The target is a bacterial DinB-like domain-containing protein.

Target sequence: MTPREELLKRLHRAWEAFHESYAGLSDPDLLKAGVTGTWSVKDIIAHVTWWEEEALTHLPVILAGGRPPRYSVTYGGIDAFNARMTELRKDLSLGEVLRQRDLVHGRLVALLETAPEPALAGQTRFRRRLRLDTYGHYPKHTRAIRAWRERRLA

Starting minibinder: SNDNEPSSFYSVDLLDQIDDEVRSILANASGAEARRQIAKMVSDYDIDVDFSPAVLAGVRRILERLVG

Here is the predicted structure of the unmutated complex.
């Protein structure tokens, strides 16, 4: 199995588990607050999608040997950035969140399908950032959604 | 500010990932070589994600616990 095939498999399996965690929920249930902190499943999906957008923005910079912009210089830090992005996402409809989820994930898969092989093998900055923003990120949200659904059944 | 805001999820994921990589390096190298690989890995992460003071404190705790 090539490094590309391995990474695509990891991405697909983690994404599929994430999607499955909220499968079968009604629209009102997707909007219900309190899954994690004050967040709904909709908020979590938007958050996951936004971090995939971060990967799409910064992975090409890493491929070019560059350095992503520092959040401390531009936004007052990564926590301030996250707070701002969370606020902006609350204005999106459920339909728009789901549409963006699919569109952005498709672009992420395409990036991974076309990235040069040296970036995909071994301990590269590309692999570290990809894992961090994507398949290393989804499982916490998958677990939070599953735990919330179990609490509702009890 | 809202204390229940989940904006810190990125920092937790980052620290978990760094913890995993430190453990992997220590399983495959020792002494000065392990320290060199860990220092390079931490530097590469800081270049790419711009550590906050809270993340830096978390990295120091990981290194104290796992490396000594």
């Amino acid at each position: 199995m090539t490094p590309r095939e391995e990474l695509l498999k990891r991405l697909h399996r983690a994404w599929e588990a994430f999607h499955e965690s909220y499968a079968g929920l009604s629209d009102p249930d997707l909007l219900k607050a309190g899954v994690t902190g004050t967040w709904s499943v909709k908020d979590i999906i938007a958050h996951v999608t936004w971090w995939e957008e971060e990967a799409l923005t910064h992975l090409p910079v890493i491929l070019a040997g560059g350095r992503p912009p520092r959040y401390s210089v531009t936004y007052g830090g990564i926590d301030a950035f996250n707070a701002r992005m969370t606020e902006l996402r609350k204005d999106l409809s459920l339909g728009e969140v789901l549409r963006q989820r699919d569109l952005v994930h498709g672009r992420l898969v395409a990036l991974l399908e076309t990235a040069p092989e040296p970036a995909l093998a071994g301990q590269t900055r590309f692999r570290r950032r990809l894992r961090l923003d994507t398949y290393g990120h989804y499982p916490k949200h998958t677990r939070a959604i599953r735990a919330w659904r179990e609490r509702r059944l009890a | 500010s809202n204390d229940n805001e989940p904006s810190s999820f990125y920092s937790v994921d980052l620290l978990d990932q760094i913890d995993d990589e430190v453990r992997s390096i220590l399983a495959n190298a020792s002494g000065a070589e392990a320290r060199r690989q860990i220092a390079k890995m931490v530097s590469d992460y800081d270049i790419d994600v711009d550590f906050s003071p809270a993340v830096l404190a978390g990295v120091r705790r990981i290194l104290e616990r796992l490396v000594g």

All structures, and all gains, losses and ties in binding, are computed predictions rather than measurements.

The first variant puts leucine in place of the binder's Tyr10, which rests against target Trp51, Ile78 and Leu132, and lysine in place of Glu21, which forms a salt bridge with target Arg128. Its predicted binding is judged far worse, so the starting design remains the template, the best design so far. No reliable pose emerges, plausibly because leucine fills less space and lysine repels Arg128.

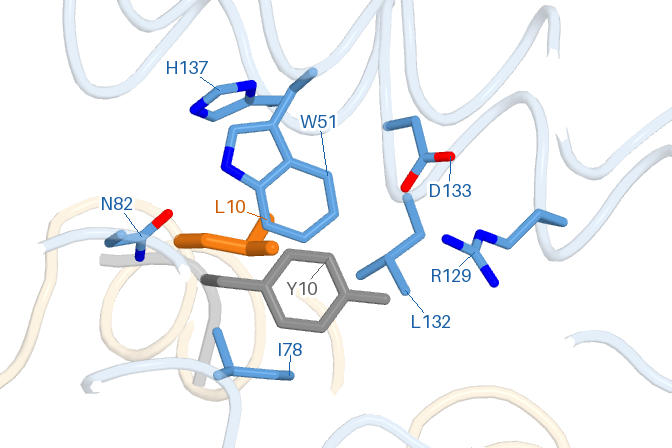
Leucine (orange) in place of Tyr10 (gray), with target residues including Trp51, Ile78 and Leu132 in blue. In every panel, a dashed line is a polar contact in that particular model; the text counts only contacts that most of the models share.

Next come alanine in place of Asp13, which touches target His137 and pairs with Lys140, and aspartate in place of Phe51, a loop residue with no steady partner. With both, the modelled complex seems more tightly bound, and this becomes the template. The pose shifts: Ala13 still touches Lys140, Asp51 pairs with target Arg70 and hydrogen-bonds to Ser72, and binder Tyr10 bonds to target Asp133. The new polar contacts may explain the gain, though neither mutation is tested alone.

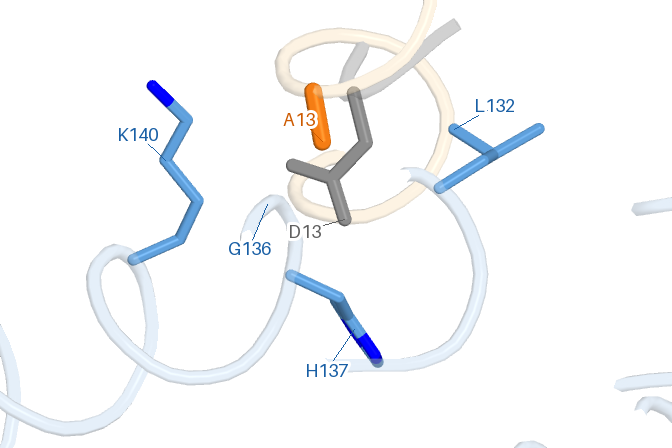
Alanine in place of Asp13, near target His137 and Lys140.

Aspartate goes in place of Ser7, tyrosine in place of Ala13 and lysine in place of Asp50, residues that meet target Asn82, Lys140 and Arg70, respectively. Following these mutations, the complex shows severely impaired predicted binding. Tyr13 bonds to the backbone of target His137, but Lys50 brings a positive charge up to Arg70, probably turning attraction into repulsion.

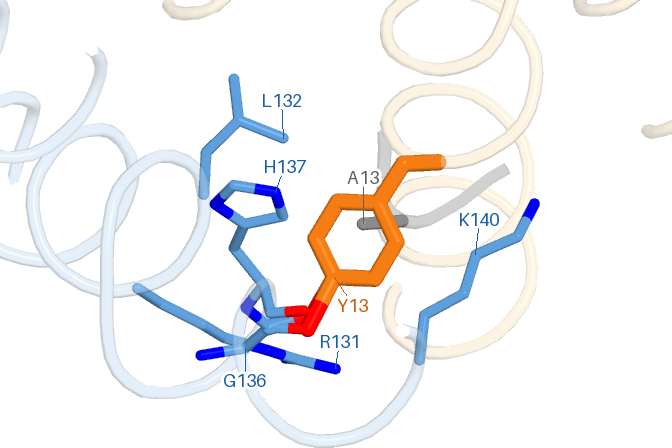
Tyrosine in place of Ala13, near target Gly136, His137 and Lys140.

Another variant has isoleucine in place of Tyr10, alanine in place of Gln17 and methionine in place of Ile47. Tyr10 nestles around target Trp51 and Asp133, Gln17 bonds to the backbone of target Arg128 and Leu132, and Ile47 touches target Tyr71 and Ile78. Against the template, binding is predicted to be far worse. In a shifted pose, Ile10 keeps only Ile78, Ala17 loses the hydrogen bonds, and Met47 meets target Arg67 and Arg125. The losses along the binder's first helix are a likely cause.

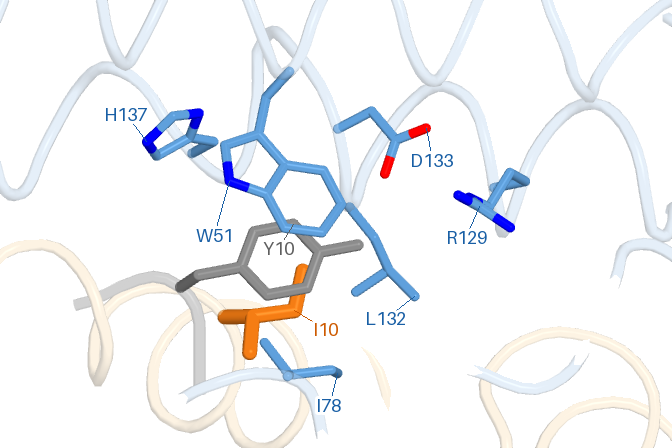
Isoleucine in place of Tyr10, near target Trp51, Ile78 and Asp133.

Leucine in place of Ile47 only rearranges the branching of the side chain lying against target Tyr71 and Ile78. With it, the modelled complex seems more tightly bound, and the mutation is kept. Leu47 lies against target Arg67, which gains a salt bridge from binder Asp48, while binder Ser11 bonds to target Asp79. The benefit may come from how the surrounding interface settles.

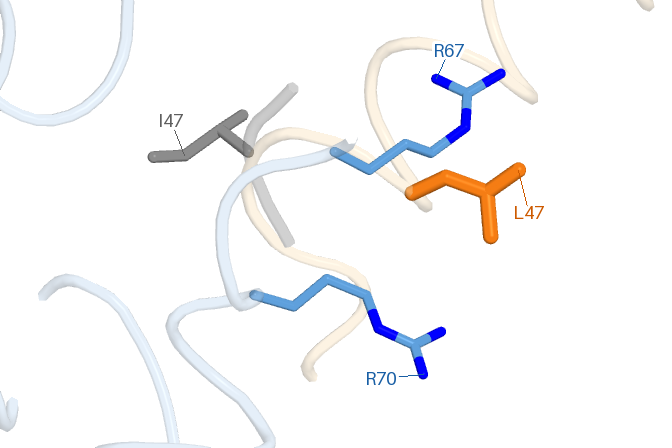
Leucine in place of Ile47, near target Arg67 and Arg70, with the old binder overlaid on the new pose.

Glutamine in place of Glu21 changes the binder's salt-bridge partner for target Arg128. Following this mutation, computed binding is greatly impaired. Gln21 still touches Arg128 and hydrogen-bonds to it. Since the two side chains are nearly the same size, the negative charge appears to be what matters.

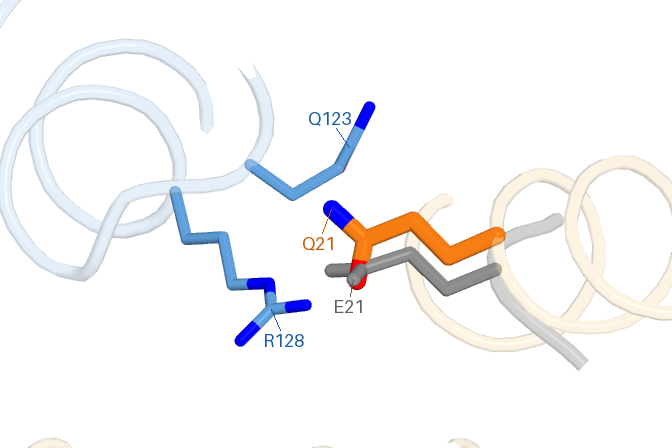
Glutamine in place of Glu21, near target Gln123 and Arg128.

Now tyrosine goes in place of Ser11, serine in place of Val12 and isoleucine in place of Ala13. Ser11 bonds to target Asp79, Val12 leans on target Lys140, and Ala13 just grazes the surface around target His137. Predicted binding is judged far worse. Tyr11 trades the hydrogen bond for contact with target Ile78, Ser12 hardly reaches Lys140, and Ile13 presses on His137 and Lys140. Added bulk may displace the helix, as binder Pro6 loses target Trp39.

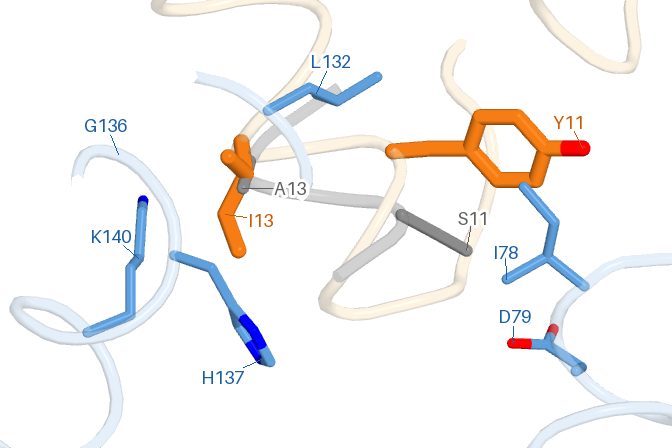
Isoleucine in place of Ala13 and tyrosine in place of Ser11, near target Ile78, Asp79, His137 and Lys140.

Valine in place of Ser11 and leucine in place of Ala13 revisit those sites, joined by serine in place of Leu47, which touches target Arg67. With these, the modelled complex seems much more loosely bound. Ser47 still reaches Arg67, but Val11 cannot hydrogen-bond to target Asp79, and Leu13 pushes against target Leu132 and His137. The lost bond and crowding at position 13 are again suspects.

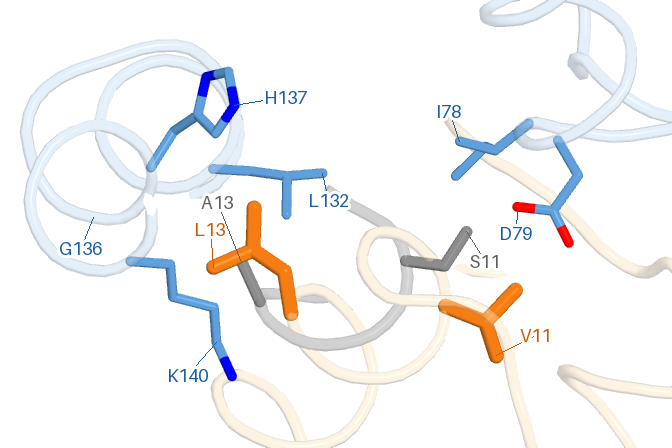
Leucine in place of Ala13 and valine in place of Ser11, near target Asp79, Leu132 and His137.

Tyrosine in place of Glu21 offers target Arg128 an aromatic ring instead of an acid. Following this swap, predicted binding falls sharply. No dependable pose is found, so there are no contacts to inspect, but the result fits a need for negative charge here.

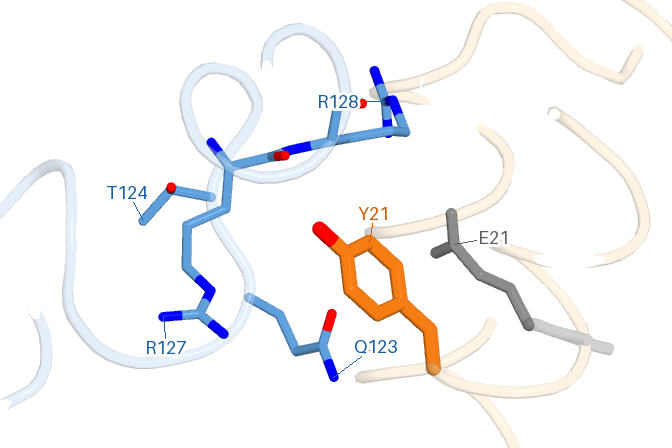
Tyrosine in place of Glu21, near target Gln123, Arg127 and Arg128.

The next variant combines alanine in place of Asp44, which pairs with target Arg67 and Arg128, and phenylalanine in place of Leu47, another neighbor of Arg67. Its computed binding is far worse than the template's. Phe47 finds target Ile78 and Leu132, while Ala44 only brushes the arginines. The new hydrophobic contacts probably cannot repay the lost salt bridges.

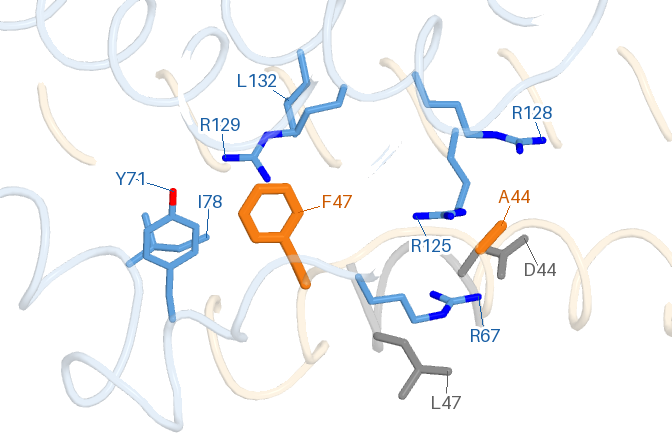
Phenylalanine in place of Leu47 and alanine in place of Asp44, near target Arg67, Ile78, Arg128 and Leu132, with the old binder overlaid on the new pose.

Serine in place of Leu14 puts a small polar group where the binder meets target Leu132. With this one mutation, the complex is predicted to be much more loosely bound. It has no trustworthy pose, suggesting that the leucine-to-leucine contact is a hydrophobic anchor.

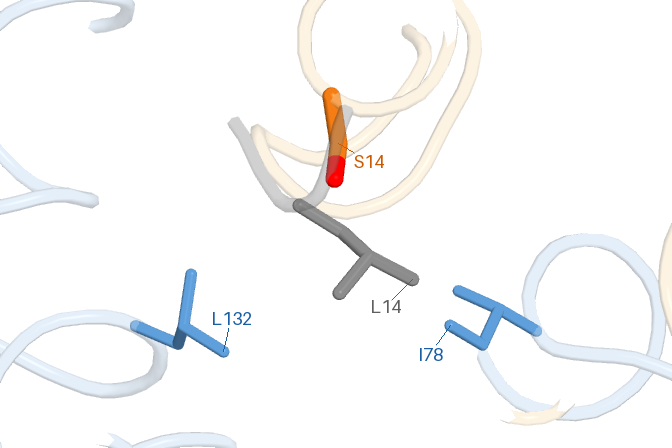
Serine in place of Leu14, near target Ile78 and Leu132.

Tyrosine in place of Asn4, glycine in place of Ser7 and leucine in place of Asp46 come together. Asn4 and Asp46 skim target Thr36 and Arg70, respectively, and Ser7 bonds through its backbone to target Asn82. Following these mutations, the complex shows improved predicted binding, and all three join the template. Gly7 keeps the backbone bond, Tyr4 has no steady partner, and Leu46 still skims Arg70. The contacts do not explain the gain.

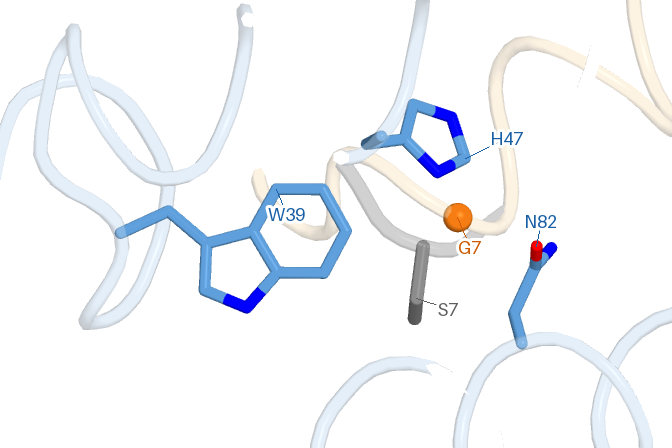
Glycine in place of Ser7, near target Trp39, His47 and Asn82.

Histidine goes in place of Gln17, phenylalanine in place of Leu47 and glycine in place of Asp51. On the target, the first of these residues holds the backbone of Arg128 and Leu132, the second touches Arg67, and the third engages Arg70 and Ser72. Predicted binding is judged far worse. His17 bonds to target Arg131 instead, Phe47 touches Arg67 and Arg70, and Gly51 makes only a backbone bond to Ser72. Losing Gln17's hydrogen bonds and Asp51's salt bridge could both contribute.

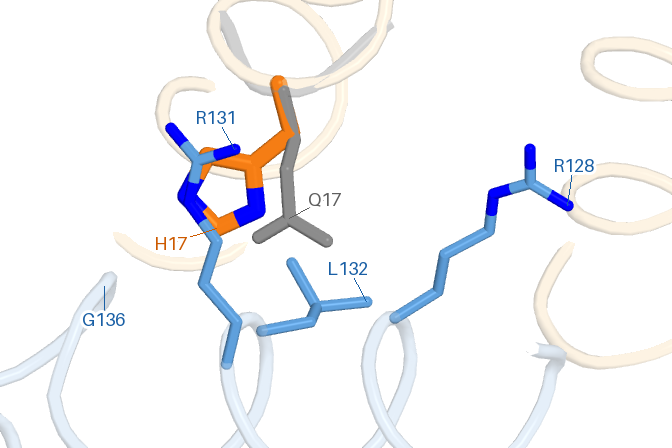
Histidine in place of Gln17, near target Arg128, Arg131 and Leu132.

Phenylalanine in place of Tyr4, which has no lasting contact, accompanies methionine in place of Val12, which leans on target Lys140. With both, the modelled complex seems about as tightly bound, and the template stays. Met12 retains Lys140 and Phe4 merely grazes target Thr36 and Gly37, so these positions appear to tolerate similar side chains.

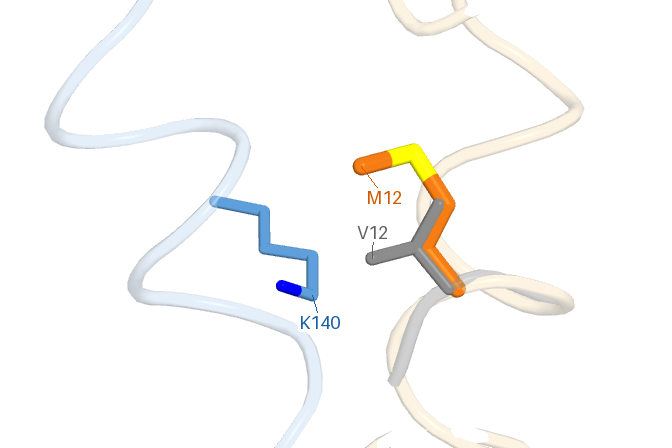
Methionine in place of Val12, near target Lys140.

Tryptophan in place of Asp48 changes a residue that pairs with target Arg67 and Arg125. Following this mutation, the complex shows impaired predicted binding. Trp48 spreads over target Gly66, Arg67, Pro68 and Arg125, but its position's salt bridges vanish, as does the one from binder Asp44 to Arg67. This basic patch seems to prefer charge to bulk.

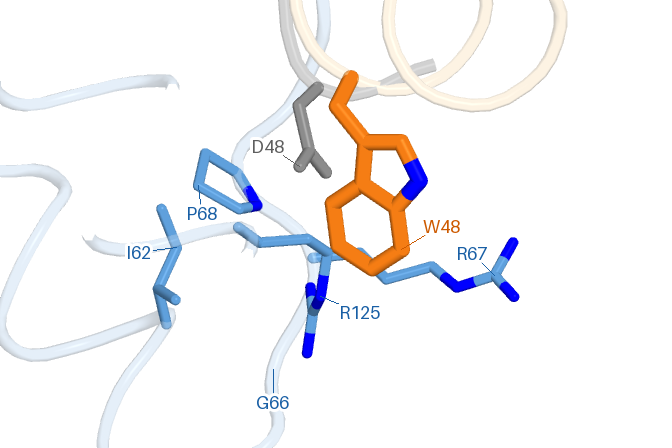
Tryptophan in place of Asp48, near target Arg67, Pro68 and Arg125.

Aspartate in place of Glu21, the partner of target Arg128, comes with tyrosine in place of Val49, which touches target Tyr71 and Leu132. Against the template, predicted binding is judged worse. Asp21 pairs with target Arg128 and Arg131, while Tyr49 reaches target Trp51 and Asp133. Binder Tyr10 loses Trp51 and Leu132, so the two tyrosines may compete for one pocket, though the shorter acid could also matter.

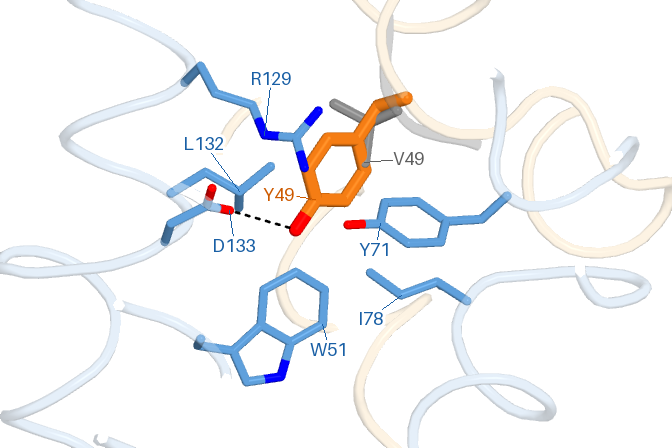
Tyrosine in place of Val49, near target Trp51, Tyr71 and Asp133.

The best design of the series is predicted to bind far better than the start, and carries Tyr4, Gly7, Ala13, Leu46, Leu47 and Asp51: SNDYEPGSFYSVALLDQIDDEVRSILANASGAEARRQIAKMVSDYLLDVDDSPAVLAGVRRILERLVG

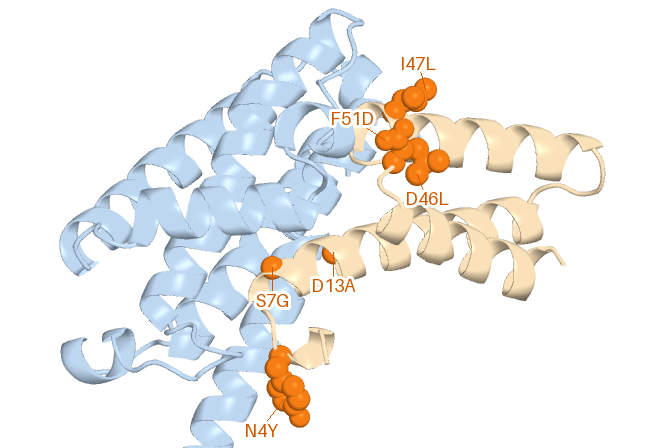
The final complex, with the target pale blue, the binder pale orange and side chains that differ from the start as orange spheres.

The predictions favor a binder with a few hydrophobic anchors surrounded by acids. On the first helix, that means leucine at 14 against target Leu132 and glutamate at 21 against target Arg128, both supported by single mutations. Combined mutations also point to tyrosine at 10 beside target Trp51 and Asp133, glutamine at 17 for the target's backbone, and a small residue at 13.

On the second helix and following loop, they favor leucine over isoleucine at 47, probably a compact valine at 49, and aspartates at 44, 48, 50 and 51 along the target's arginine-rich surface, with the clearest case at 48. The changes to avoid are neutralizing or reversing those acids, shrinking the anchors, and adding bulk at 13 or 49.